The starting design was a 63-residue minibinder that laid its second and third helices against a largely helical face of a putative phage death-on-curing protein from Burkholderiales.

Target sequence: MLLDAPYVITVHDHILFAEGGLPGYGQAGIGGVEAVLARVENHAYYAGLDDIFGIAAMYAVAIARGHVFNDGNKRTALVCALAFLDLEGYDLPAGPEIEVQLVEIMVEVAQGKVEREDLADYLSVIYGPRESNLPA

Starting design: MKEVEREAEKIVASLNNEEVMSVLVNLMVKYLLNYPPEGTREFRILKAALKVFREGYKKRQGQ

A model of the two together, with the target as the first chain:
């Protein structure tokens, strides 16, 4: 189930409330949010709607690199990617170690050092099916 | 946690679509920021509420 613009904007609002920062959109205004979501939708059509970790990674990359908001782009990107996985039914183990690792990787995503495919692989390792899904 | 889920279901039923989404996002952000900490009763309450609001949101989206 793909995210829409109101959802992404609401995530950004909660991030700024929790952490502070300059509110508002980047140069493209609200159209920047819509453009990023159109890119994710186009990716989902070409890759298939079952490319769950690829789609999640596309949210992260597109929002983090798209300068959608004045502040909070990396954290909004991360939360949107994880929210998509949650809506798709994946268990999201919480913990400060995982949070630190994901925040650090999002810095590298924004710098262009980590690409969408690498991020998708990483997310699938963390959140993909567990050994407990195998028959005994 | 069944009583938590029942109370959350009553809240979802009382909310419009935008309110359900806003509560879901709030719970998700708290969960992902590990607040309250994993292993606490408050964390289990958060997970139970998150489950119900996720289902409510998906139903409102025609899932």
């Amino acid at each position: 189930m793909l995210l829409d613009a109101p959802y992404v904007i609401t995530v950004h609002d909660h991030i700024l409330f929790a952490e502070g920062g300059l509110p508002g959109y980047g140069q493209a205004g609200i159209g920047g949010v819509e453009a990023v979501l159109a890119r994710v939708e186009n990716h989902a059509y070409y890759a298939g709607l079952d490319d769950i970790f690829g789609i999640a990674a596309m949210y992260a990359v597109a929002i983090a690199r798209g300068h959608v908001f004045n502040d909070g782009n990396k954290r909004t990107a991360l939360v949107c990617a994880l929210a998509f996985l949650d809506l798709e039914g994946y268990d999201l183990p919480a913990g400060p170690e995982i949070e630190v690792q994901l925040v650090e990787i999002m810095v590298e995503v924004a710098q262009g050092k980590v690409e969408r495919e690498d991020l998708a692989d990483y997310l699938s390792v963390i959140y993909g099916p567990r050994e407990s899904n195998l028959p005994a | 946690m069944k009583e938590v889920e029942r109370e959350a279901e009553k809240i979802v039923a009382s909310l419009n679509n935008e309110e359900v989404m806003s509560v879901l996002v709030n719970l998700m952000v708290k969960y992902l920021l590990n607040y309250p900490p994993e292993g606490t009763r408050e964390f289990r309450i958060l997970k139970a509420a998150l489950k119900v609001f996720r289902e409510g949101y998906k139903k409102r989206q025609g899932q």

Binder helix 2 ran from the target's Pro6 and Tyr7 to a hydrophobic patch around Val79 and Leu82, while helix 3 covered the target's Met1, Asp86 and Leu87. All structures, and every verdict on whether binding rose, fell or held, were computed rather than measured. Each design was compared with its parent, the best design up to that point.

The first replacement, M21F, changed a helix 2 methionine that rested on the target's Pro6 and Tyr7. Predicted affinity decreased sharply. The binder could not be placed reliably, so the cause was uncertain, but a rigid ring may not fit where the flexible methionine did.

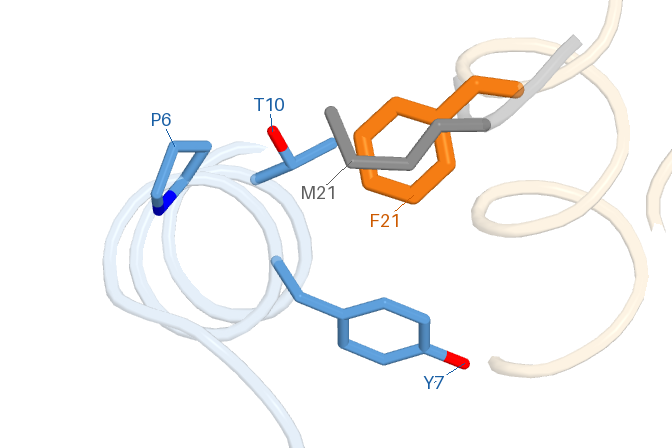
M21F beside target Pro6, Tyr7 and Thr10, with the old side chain in gray, the new one in orange and target residues in blue. Only one of the repeated predictions is pictured each time, with dashes for its possible hydrogen bonds; a bond that most other predictions lack is treated as absent in the text.

In helix 3, Y57I replaced a tyrosine lying against the target's Met1, Tyr7 and Leu87. This design ranked far worse and gave no dependable pose. Isoleucine is hydrophobic too, but probably lacked the reach and flat surface needed to span those residues.

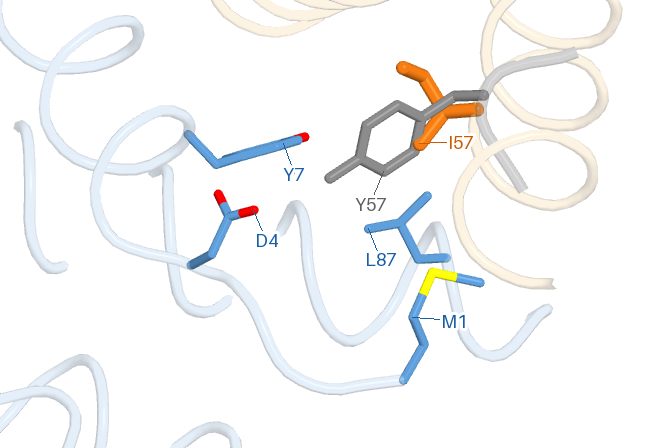
Y57I with target Met1, Asp4, Tyr7 and Leu87.

L32V shortened a helix 2 leucine that contacted the target's Val79 and Leu82. Predicted binding was greatly improved, and this design became the parent. Valine kept both contacts and added target Leu78; elsewhere, binder Val29 met target Ile15 and binder Lys47 formed a salt bridge with target Asp91. The smaller side chain probably let the helix settle more snugly.

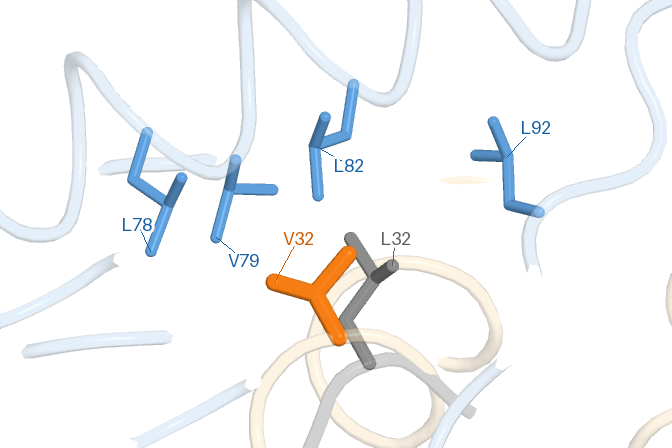
L32V among target Leu78, Val79, Leu82 and Leu92.

The next design combined V32E, at the valine on target Leu78, Val79 and Leu82, with Y57V, at the tyrosine on target Met1, Tyr7 and Leu87. The pair was predicted to be strongly deleterious, and no credible complex emerged. Either a carboxylate in a hydrophobic patch or the loss of the ring could have been responsible.

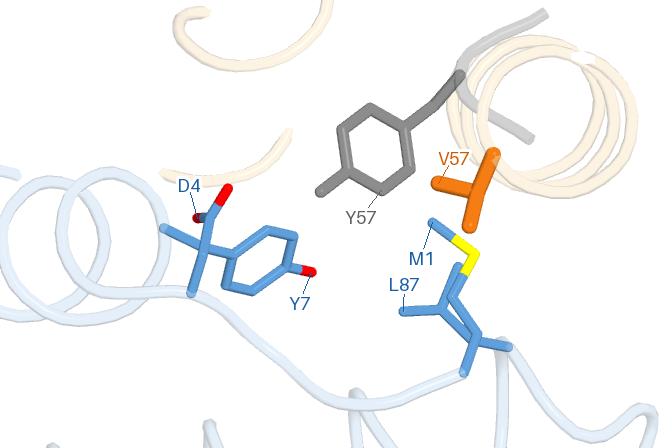
Y57V, laid onto the parent's pose, with target Met1, Asp4, Tyr7 and Leu87.

Q63G removed the side chain of the binder's C-terminal glutamine, which leaned on target Met1. Predicted affinity decreased. Glycine made no lasting contact with the target, suggesting that even this terminal residue supplied useful packing.

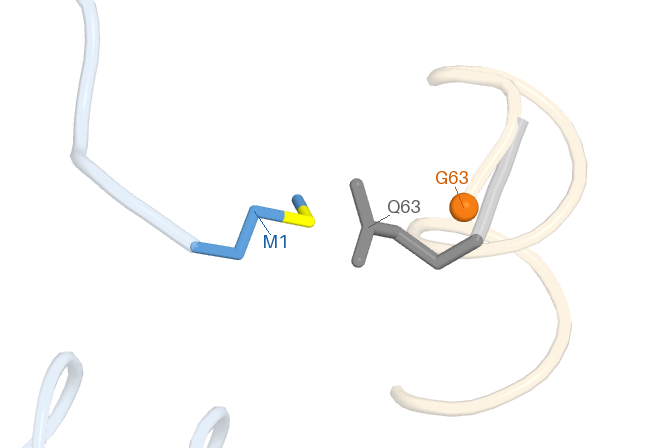
Q63G next to target Met1.

V32M put methionine in place of the valine seated on target Leu78, Val79 and Leu82. The design ranked far below its parent. Methionine retained Val79 and Leu82 but not Leu78, and binder Phe43 lost target Ala94. A longer chain, although hydrophobic, seemed to disturb how the binder sat.

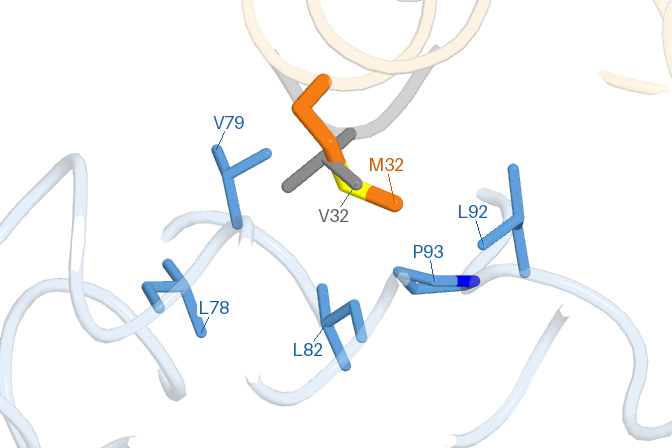
V32M with target Leu78, Val79, Leu82, Leu92 and Pro93.

One residue along, L33P changed a leucine that touched the target's Ile15 and Arg75. Predicted binding was severely reduced, with no trustworthy pose. Proline cannot donate a backbone hydrogen bond, so it probably distorted helix 2 as well as removing the leucine's packing.

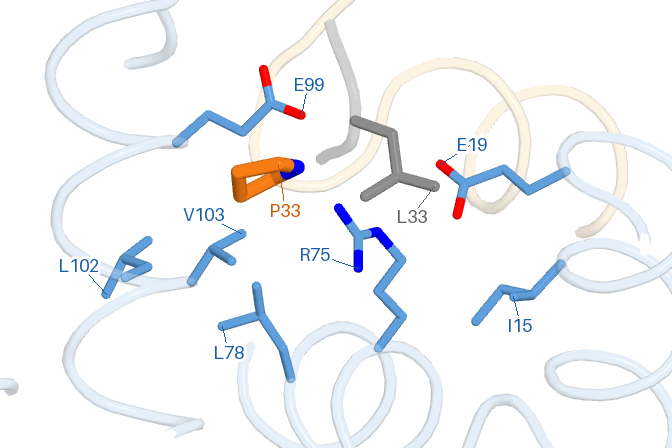
L33P, laid onto the parent's pose, near target Ile15, Glu19, Arg75 and Leu78.

L24F and Y31A came together in helix 2. Binder Leu24 only grazed target Tyr7 and Leu87, whereas Tyr31 lay on target Leu92 and Ala94 and hydrogen-bonded to the Leu92 backbone. Predicted affinity increased, and both replacements were carried forward. Phe24 packed properly against Tyr7 and Leu87, while Ala31 hardly reached Leu92 and binder Lys47 lost its salt bridge to target Asp91. The new ring may have outweighed those losses, but neither replacement was tested alone.

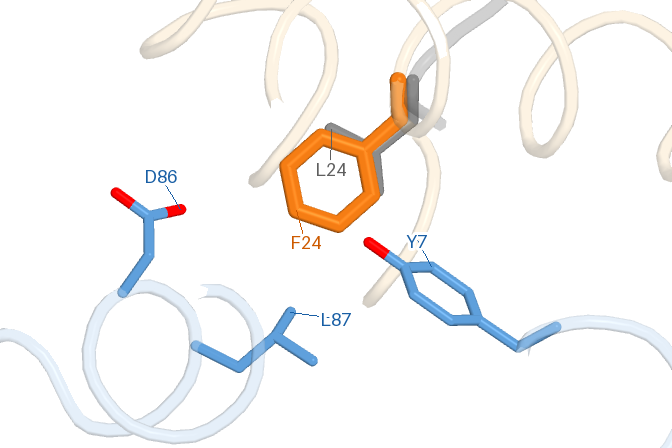
L24F with target Tyr7, Asp86 and Leu87.

K47I replaced that helix 3 lysine, now only brushing target Asp91 and Leu92. The change was predicted to be neutral and was not kept. Isoleucine found no stable contact, and with the salt bridge already gone there was presumably little to lose.

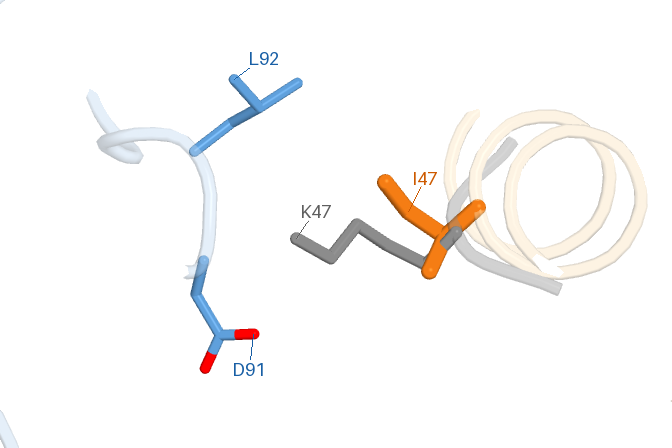
K47I near target Asp91 and Leu92.

V32L returned leucine to the site where valine contacted target Leu78, Val79 and Leu82. It ranked worse. Leucine exchanged Leu78 for target Leu92, and binder Leu33 came away from target Ile15, although the Lys47 salt bridge re-formed. Close seating of helix 2 apparently mattered more than that charge pair.

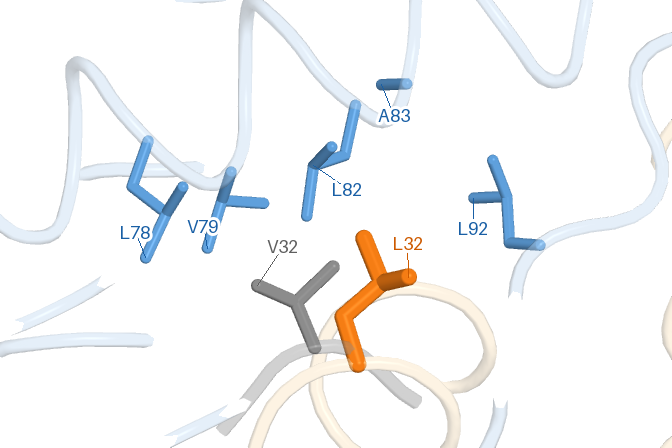
V32L among target Leu78, Val79, Leu82, Ala83 and Leu92.

V25H altered a helix 2 valine nestled among the target's Tyr7, Thr10, Val11 and His14. A large decrease in predicted affinity followed, and the binder's placement became uncertain. The site was probably too tight for a bigger, more polar ring.

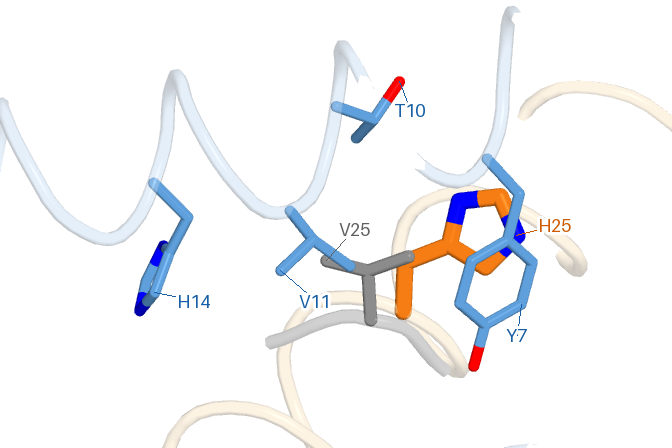
V25H with target Tyr7, Thr10, Val11 and His14.

Another design paired S22E, at a helix 2 serine that skimmed target Thr10 and His14, with Q61K, at a helix 3 glutamine resting on target Met1. Predicted binding was essentially unchanged, so the parent stayed. Glu22 remained as marginal as the serine, while Lys61 kept Met1 and gained a salt bridge to target Asp4. That bridge brought no evident gain, perhaps because water competes for charges at the rim of an interface.

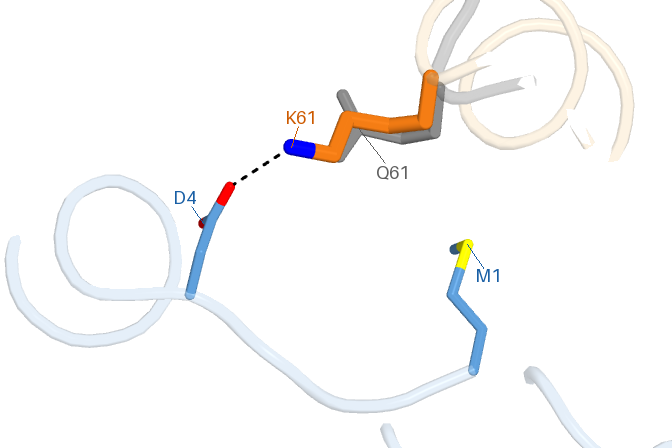
Q61K beside target Met1 and Asp4.

A31V and V32R changed neighbouring residues, an alanine in faint contact with target Leu92 and the valine on target Leu78, Val79 and Leu82. Together they ranked far worse. Val31 only grazed target Ala94 and Glu99. Arg32 kept Leu82, lay against Leu92 and hydrogen-bonded to its backbone, but gave up Leu78 and Val79. The Lys47 salt bridge returned, and binder Glu38 lost target Ala94. Poorer filling of the hydrophobic patch was a likely cause, though the two effects could not be separated.

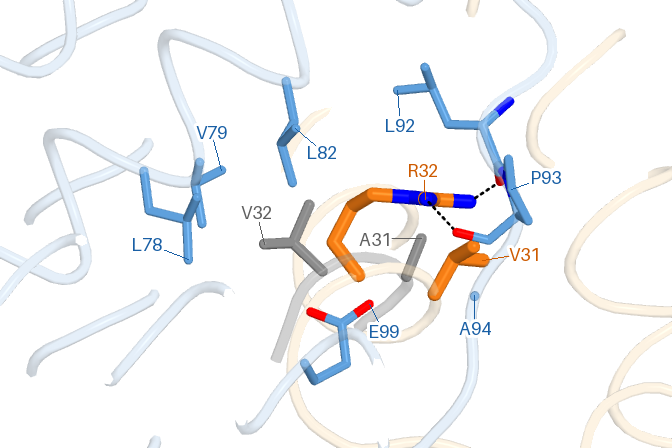
V32R and A31V with target Leu78, Val79, Leu82, Leu92, Ala94 and Glu99.

Q61M swapped the helix 3 glutamine on target Met1 for methionine. Predicted affinity stayed about level, and the parent was retained. Methionine contacted the same residue, suggesting that this position tolerated long side chains of differing polarity.

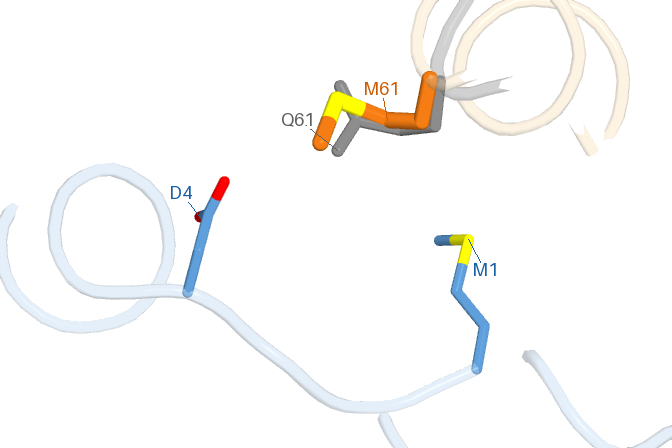
Q61M beside target Met1 and Asp4.

V25L enlarged the valine among target Tyr7, Thr10, Val11 and His14, while K47W replaced the lysine at the fringe of target Asp91 and Leu92. The combination was predicted to be deleterious. Trp47 lay against Leu92, but Leu25 no longer reached His14, binder Phe24 lost target Tyr7, and binder Lys58 lost target Met1. Leucine may have wedged this end of the interface apart, although a cost from tryptophan could not be excluded.

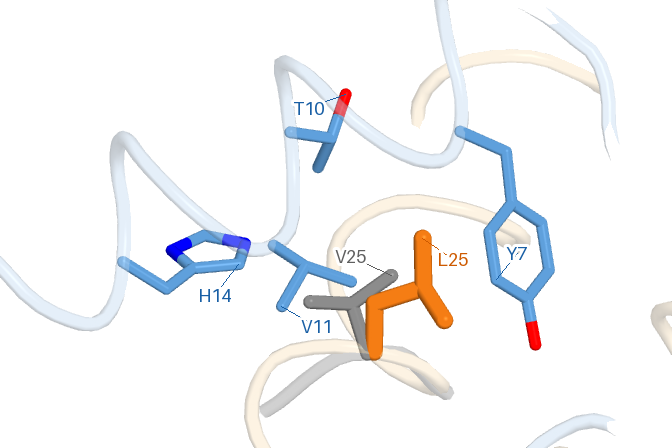
V25L with target Tyr7, Thr10, Val11 and His14.

In the loop after helix 2, Y35S replaced a tyrosine that sat against target Ala94. Predicted binding was improved, and the replacement was kept. Ser35 formed a backbone hydrogen bond with target Glu99, so shedding the bulky ring may have let the loop approach in a more favorable orientation.

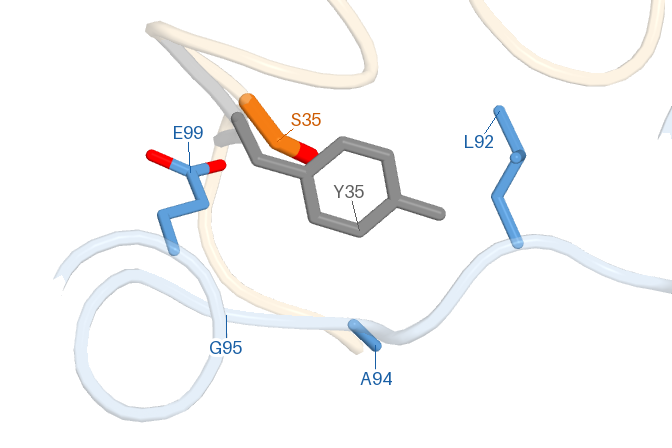
Y35S near target Leu92, Ala94, Gly95 and Glu99.

That design, carrying L24F, Y31A, L32V and Y35S, was the best overall. It ranked far better than the start, and its interface was predicted with confidence.

Final design: MKEVEREAEKIVASLNNEEVMSVFVNLMVKAVLNSPPEGTREFRILKAALKVFREGYKKRQGQ

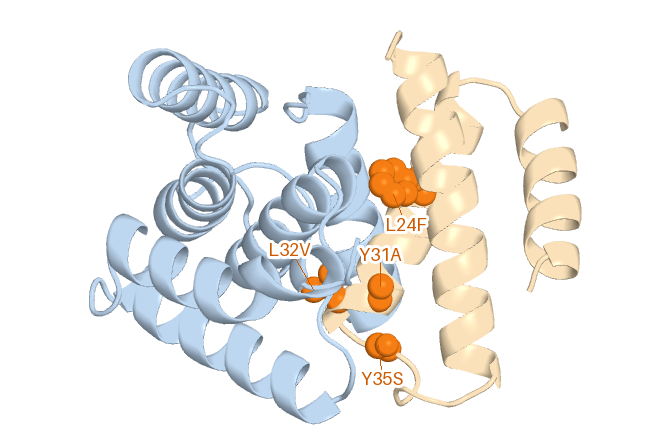
The final complex, with the target in pale blue, the binder in pale orange and the side chains that differ from the start as orange spheres.

Against this target, the predictions favored a hydrophobic helix with closely matched side-chain sizes. The clearest preference was for valine at binder position 32, on target Leu78, Val79 and Leu82. The best design also had valine at 25, methionine at 21 and leucine at 33, with phenylalanine at 24 favored in combination with alanine at 31. In the following loop, serine at 35 outranked tyrosine.

Around target Met1, the predictions favored keeping the binder's aromatic Tyr57 and terminal Gln63. Binder Met28 and Arg54 both met target Asp86, the latter through a salt bridge, but neither was varied. Positions 47 and 61 looked more permissive, and a salt bridge from either did not reliably go with a better rank. The changes to avoid were longer or charged side chains at 32, extra bulk at 21 or 25, short aliphatic residues at 57, glycine at 63 and proline at 33 within the binding helix.